Client: The target is a PemK-like, MazF-like toxin of a type II toxin-antitoxin system from Pseudonocardiales: MRRGEVWHYEPVIARAGQSTTRLIVSADSINRNEALPVVYVMHVVDSDPASLLAVRIGEQGWALATEIDRPVRKRLTEKLGEATTAEMEQVDAALRAVFDV

The starting nanobody is: QVQLAESGGGLVQPGGSLRLSCSASGGTYRIKAMGWYRQAPGKQRELVASINIGERDVTNYADSVKGRFTISRDNVEKRVYLEMNNLKPEDTAVYYCNAYAGGRDYWGQGTQVTVSS

Predicted starting complex, target first:
Amino acid sequence: MRRGEVWHYEPVIARAGQSTTRLIVSADSINRNEALPVVYVMHVVDSDPASLLAVRIGEQGWALATEIDRPVRKRLTEKLGEATTAEMEQVDAALRAVFDV
Amino acid sequence: QVQLAESGGGLVQPGGSLRLSCSASGGTYRIKAMGWYRQAPGKQRELVASINIGERDVTNYADSVKGRFTISRDNVEKRVYLEMNNLKPEDTAVYYCNAYAGGRDYWGQGTQVTVSS
Repeated sequence: MRRGEVWHYEPVIARAGQSTTRLIVSADSINRNEALPVVYVMHVVDSDPASLLAVRIGEQGWALATEIDRPVRKRLTEKLGEATTAEMEQVDAALRAVFDV
Repeated sequence: QVQLAESGGGLVQPGGSLRLSCSASGGTYRIKAMGWYRQAPGKQRELVASINIGERDVTNYADSVKGRFTISRDNVEKRVYLEMNNLKPEDTAVYYCNAYAGGRDYWGQGTQVTVSS
């Protein structure tokens, strides 16, 4: 797993309307350390939320900097694709706005 | 509460230029991002351009406007501009100023831009 990869999330309990697409946003030092049970992600939704903190990720949808989670690695079951460098610059800016860094 | 006021819309011929301005007032939180959305009749509102405000500003553009439109802000952090060049009939829409502050998005009332022969 690497920062900028888009993965399928397999929920413990499936809920209708909940997104199962996740963008990995944790540092690669976290992502590469397989002794750590979790990574940090943004939720990716399939409809435009009309928010300055949502970032379009190719055909995957909109990554929400306001919807951050830390799933167990085993729940990320399939790599769906990768964000581009330009898309990750927008993600970085959105995360800085959320965290005030 | 943040209040947004747009200006600079109007009627222009194809190939022409307009400059939109948006001023923000009120509110107690720093504005972290500003931008412009547009909505044409019968279409969904779409992002045109945004600027994430920080030590180094980060800009984003819709593919349809790259190279023709430029977003900028003044150094007082409360005004954003959209410089629109080489305007096309497809750019006809209501343009909305948008800002993110205090965990929320704020919207202006919109300004009409019409590109017609």

Consultant: Every structure and change in binding discussed here is predicted, not measured.

Client: Numbering each chain sequentially, which direction does binding move with nanobody mutations G35R, T59H and N98T?

Consultant: Sharply downward, by prediction. In the parent, G35 in CDR1 grazes target L52, N98 in CDR3 rests against that leucine, and the backbone of T59 in CDR2 hydrogen-bonds to target Q90. The mutant has no reliable placement, so crowding by arginine is only a guess.

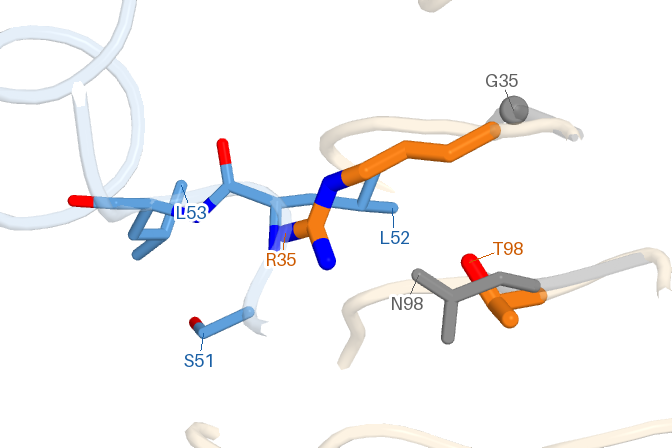
G35R and N98T overlaid on the parent's pose near target L52, with old side chains gray, new ones orange and target residues blue. In every panel, a dashed line is a polar contact in that particular model; the discussion ignores those that don't recur across predictions.

Client: Should G35Y, S50L and T59I go into the affinity-maturation round?

Consultant: No; they are predicted to undermine binding severely. Binder G35 and S50, in CDR2, both lie at the edge of target L52. Larger side chains may not fit there, but no trustworthy complex emerges to show it.

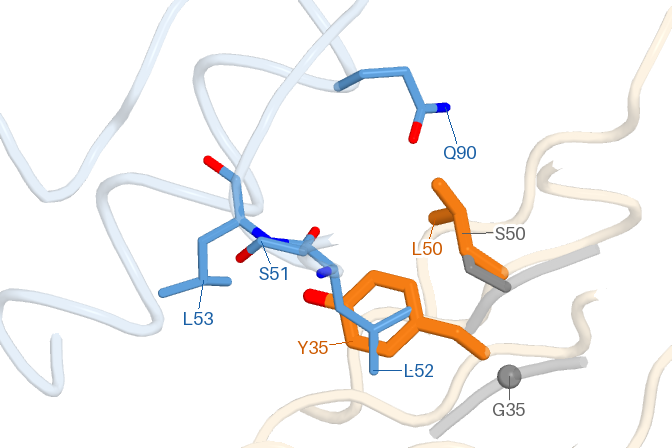
G35Y and S50L overlaid on the parent's pose near target L52 and Q90.

Client: Quick sanity check on G35V with D105G: gain, loss, or wash?

Consultant: A large predicted loss, with no dependable pose. Glycine cannot keep the side-chain hydrogen bond from CDR3's D105 to target S51, and valine adds bulk near target L52. Either could matter.

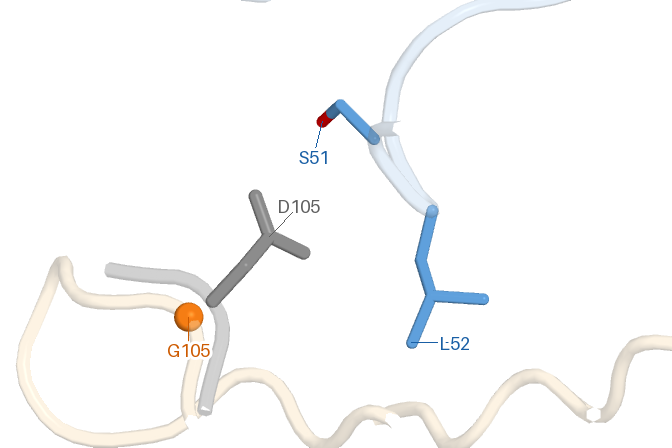
D105G overlaid on the parent's pose near target S51 and L52.

Client: Statement: N98Y with D105L would impair recognition of the target. True?

Consultant: True, modelled recognition is badly impaired. Leucine cannot replace the hydrogen bond to target S51, and tyrosine may be too big beside target L52. The mutant's own contacts are uncertain.

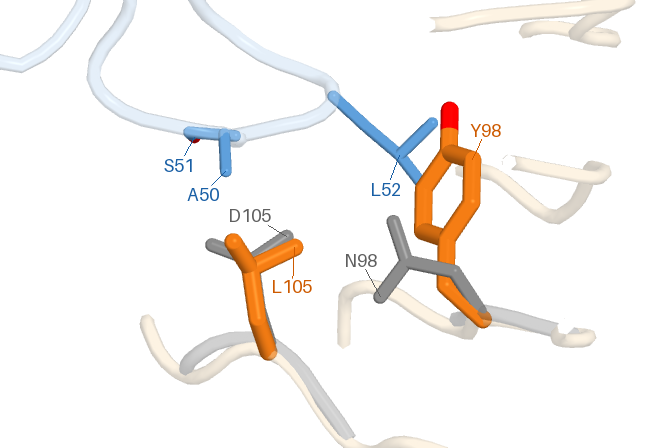
N98Y and D105L overlaid on the parent's pose near target A50, S51 and L52.

Client: Verdict on G35I with D105N?

Consultant: Strongly detrimental in the prediction, again without a credible pose. Asparagine is a mild change beside target S51, so I suspect the isoleucine near target L52, though this pair cannot separate them.

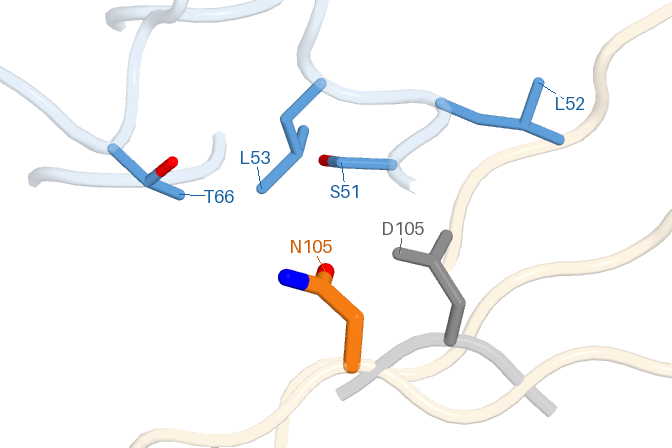
D105N with target S51, L52, L53 and T66.

Client: Is binding preserved in the A33V, G35T, Y100H mutant?

Consultant: No, it's predicted to be greatly reduced. The parent sets CDR1's A33 against target L52 and CDR3's Y100 against target L53. Disturbing the cover over both leucines may be costly, but the mutant cannot be placed with confidence. The starting design remains the parent.

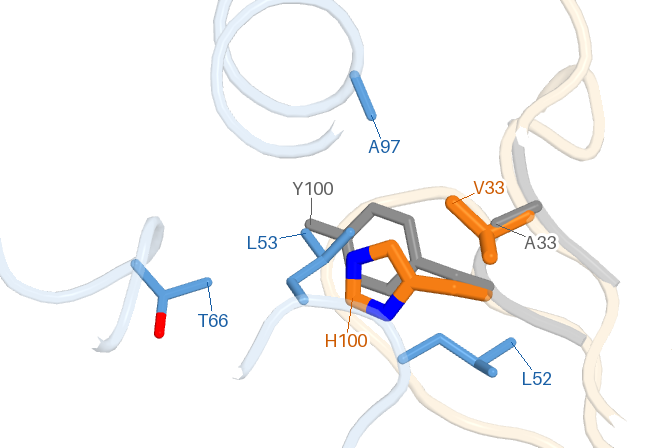
A33V and Y100H overlaid on the parent's pose near target L52 and L53.

Client: Which way does binding move with N52F?

Consultant: Steeply upward, by prediction. In CDR2, N52 contacts only target A93, whereas phenylalanine spans A93, A94 and A97 on the target helix. Binder Y100 also reaches A97. Those alanines offer a low, nonpolar surface that probably suits an aromatic ring better than an amide. This mutant becomes the parent.

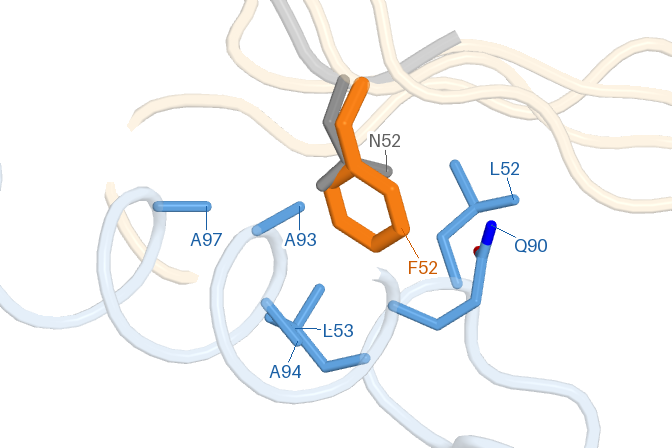
N52F with target A93, A94 and A97.

Client: Should K32E, Y100R and D105E go into affinity maturation?

Consultant: No; expected binding falls a long way. CDR1's K32 forms a salt bridge with target D100, which glutamate loses and may turn into repulsion. Binder R100 keeps target L53 but loses A97. Binder E105 retains the hydrogen bond to target S51 and adds one to the L52 backbone, apparently too little to compensate.

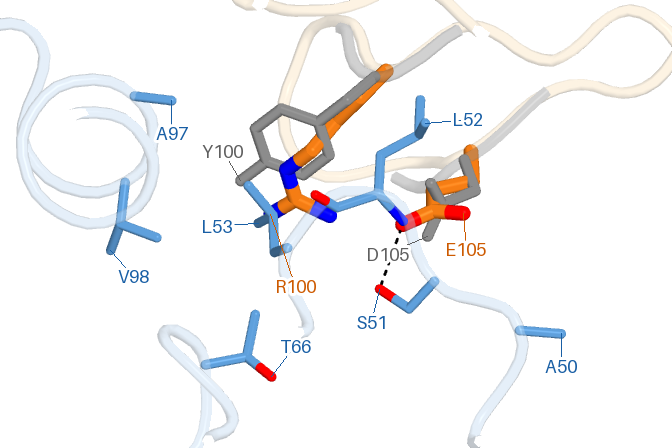
Y100R and D105E with target S51, L52, L53 and A97.

Client: M34L with R56V: gain, loss, or wash?

Consultant: A predicted wash, so the parent stays. CDR1 position 34 only brushes target L52 either way. Valine drops the salt bridge from CDR2's R56 to target E89, while binder Y100 trades target A97 for L52 and binder D105 gains loop contacts. That bridge seems dispensable, or its loss is offset.

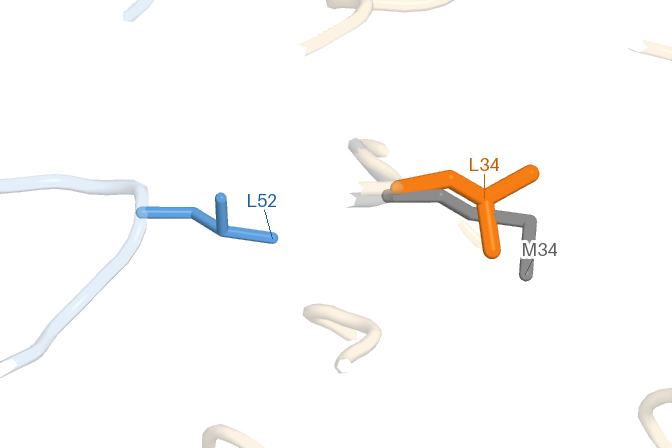
M34L with target L52.

Client: Statement: F52W, V58F and D105Q would impair recognition. True?

Consultant: True, and heavily, as modelled. Tryptophan keeps the target alanines and also reaches target L52 and L53. However, CDR2 position 58 and framework N60 both lose target Q90, and Q105 lacks the bond to target S51. Wider contact at one position does not ensure a better interface, and no single mutation can be blamed.

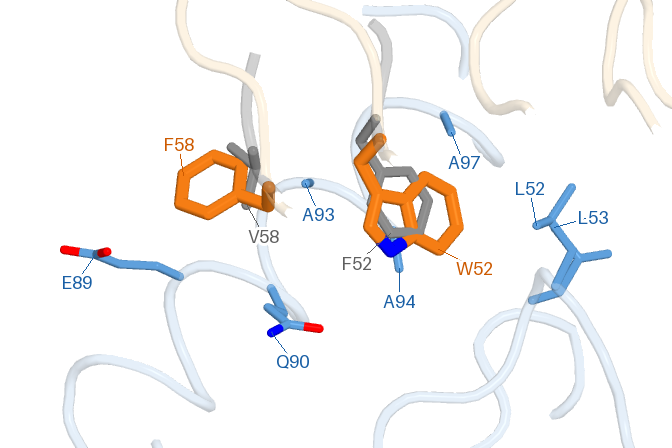
F52W and V58F with target L52, E89, Q90, A93 and A97.

Client: Verdict on D105N alone?

Consultant: Neutral by prediction, and not carried forward. The hydrogen bond to target S51 goes, but framework Y37 gains bonds to the backbone of target A50 and L52, perhaps compensating. This points toward G35I in the earlier pair, although the parent differs.

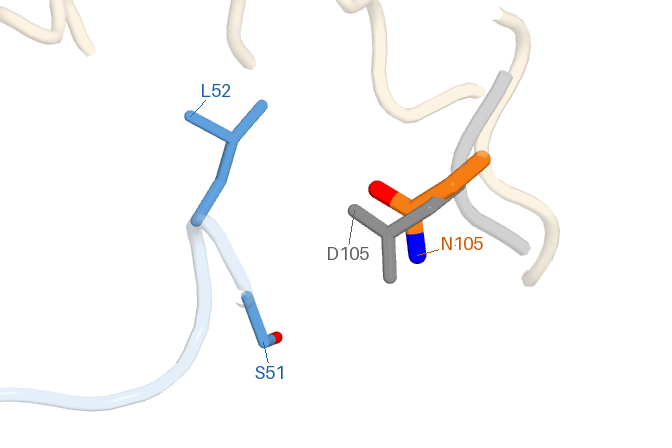
D105N with target S51 and L52.

Client: Is binding preserved with F52G and D105N together?

Consultant: No, computed binding is reduced. The ring's packing on the target alanines disappears and the nanobody sits differently, with G52 near target A14 and N105 bonding to the backbone of target G17 and Q18. Since D105N alone is neutral, the phenylalanine probably anchors the parent's pose.

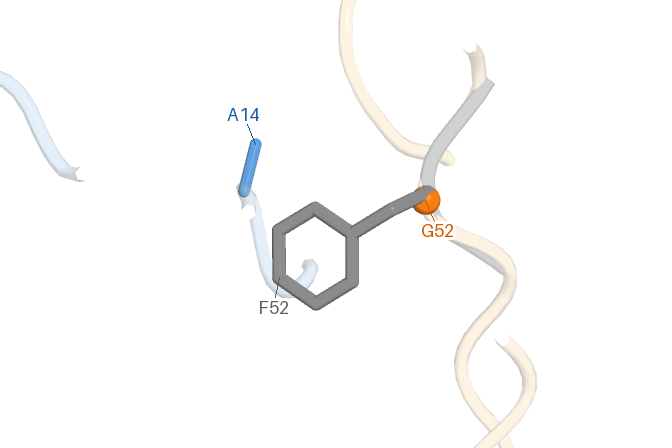
F52G near target A14, with the parent overlaid on the mutant's pose.

Client: Which direction does binding take with K32N and M34V?

Consultant: Upward in the prediction, giving a new parent. Binder N32 still lies against target A97 and replaces the salt bridge to target D100 with a hydrogen bond, while V34 hardly meets target L52. Binder Y37 shifts its backbone bonding from target S51 to A50 and L52, and framework L47 contacts that leucine as binder A33 lets go. The loop may be seated better, but neither mutation can take sole credit.

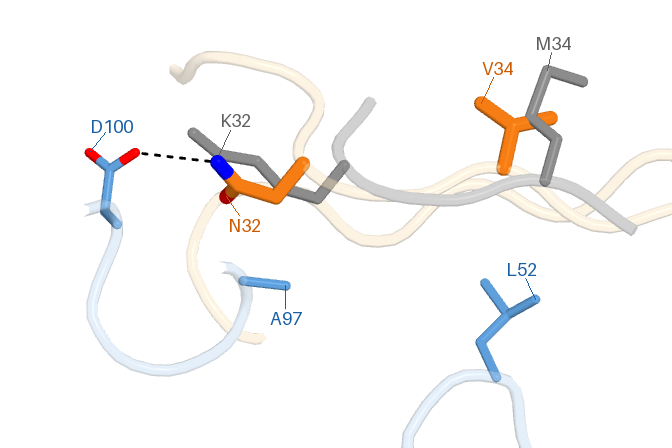
K32N and M34V with target L52, A97 and D100.

Client: Should N32R, S50R and N98D go into the maturation round?

Consultant: Yes; they are predicted to boost binding, and all three join the parent. Binder R32 restores the salt bridge to target D100 and bonds to the backbone of target V101. Where serine scarcely reaches, R50 lies against target L52 and hydrogen-bonds to target Q90 and the L52 and A54 backbones. Binder D98 and A33 also pack against L52. Arginine's length and multiple donors plausibly let it link loop and helix, though the contributions are not separated.

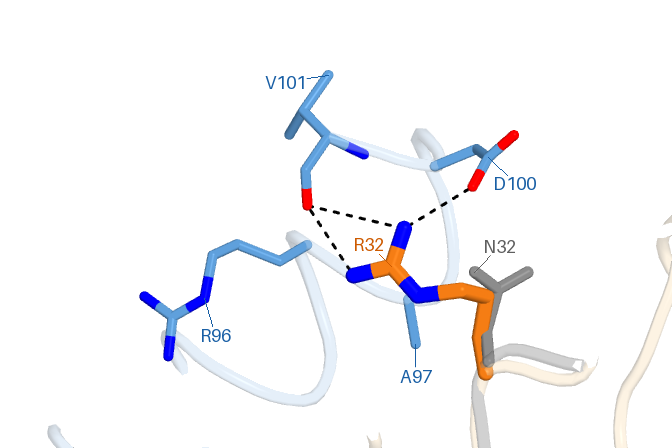
N32R with target R96, A97, D100 and V101.

Client: Quick check on G35S: gain, loss, or wash?

Consultant: A large predicted loss. Serine presses on target L52 and binder Y100 gains contact there, but binder Y37 loses its packing on that leucine. Glycine probably leaves room that the leucine needs, which fits the poor showing of every mutant with a side chain at 35.

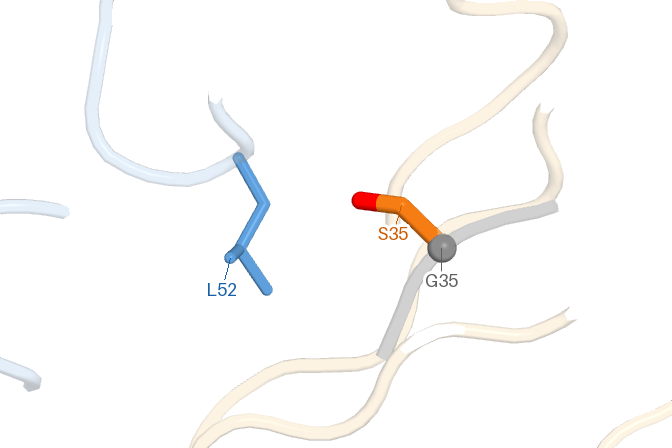
G35S with target L52.

Client: Statement: D98E would impair recognition. True?

Consultant: Not true; predicted recognition stays steady. Either acid rests against target L52, so the extra length seems tolerated, although binder Y37 loses its packing on target A50. The parent keeps D98.

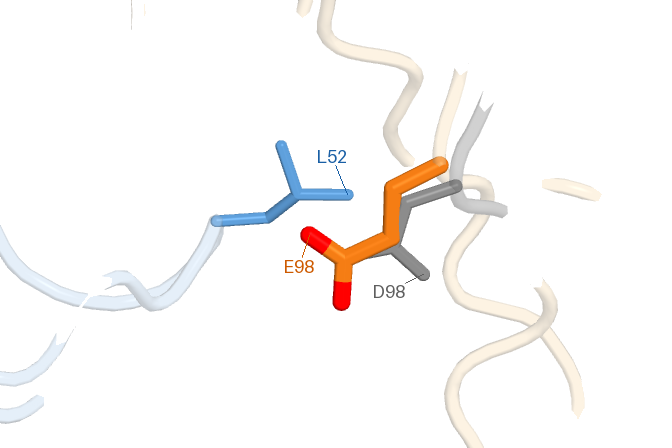
D98E with target L52.

Client: Verdict on R30K, R50Y and T59A?

Consultant: Highly detrimental, as computed. In CDR1, lysine loses R30's salt bridge to target D100 despite keeping the charge. Binder Y50 retains packing on target L52 and the A54 backbone bond, but not the bonds to L52 and Q90. Binder position 59 also loses its backbone bond to Q90. The thinner polar network may explain the drop, with no one mutation isolated.

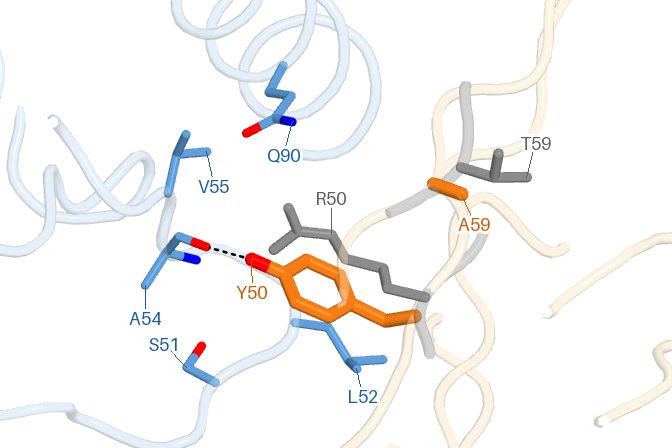
R50Y and T59A with target L52, A54 and Q90.

Client: Which design comes out best overall?

Consultant: The one carrying K32R, M34V, S50R, N52F and N98D relative to the start. It is predicted to bind far better, with a confidently modelled interface: QVQLAESGGGLVQPGGSLRLSCSASGGTYRIRAVGWYRQAPGKQRELVARIFIGERDVTNYADSVKGRFTISRDNVEKRVYLEMNNLKPEDTAVYYCDAYAGGRDYWGQGTQVTVSS

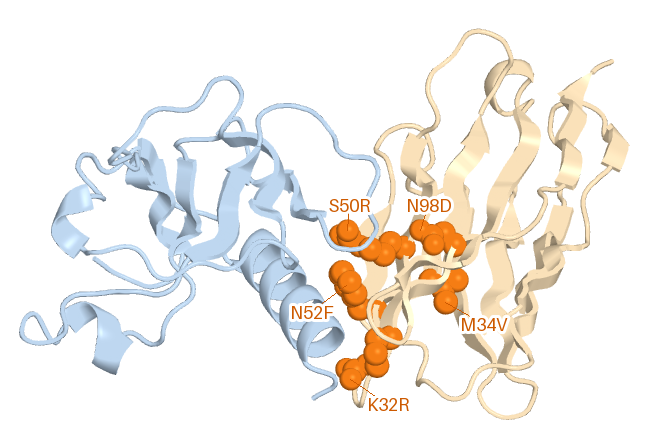
The final complex, with the target pale blue, the binder pale orange and side chains that differ from the start as orange spheres.

Client: What does this target want from a binder?

Consultant: The predictions favor phenylalanine at binder 52 over the target's A93, A94 and A97, the clearest single gain. At the target's L52 and L53 loop, they favor glycine at binder 35, with A33, Y37 and Y100 supplying packing and either aspartate or glutamate at 98.

They also favor long hydrogen-bond donors around that core: arginine at binder 50 for the target's loop backbone and Q90, and arginines at 30 and 32 for target D100. Binder T59 and N60 help hold Q90. The evidence for these comes from combined mutations and modelled contacts, so it is less direct. The charges on binder R56 and D105 appear less important.

Above all, the predictions disfavor a side chain at binder 35, even serine. They also warn against removing the ring at 52 and, more tentatively, against placing an acid opposite target D100 or adding bulk that costs contact with target Q90.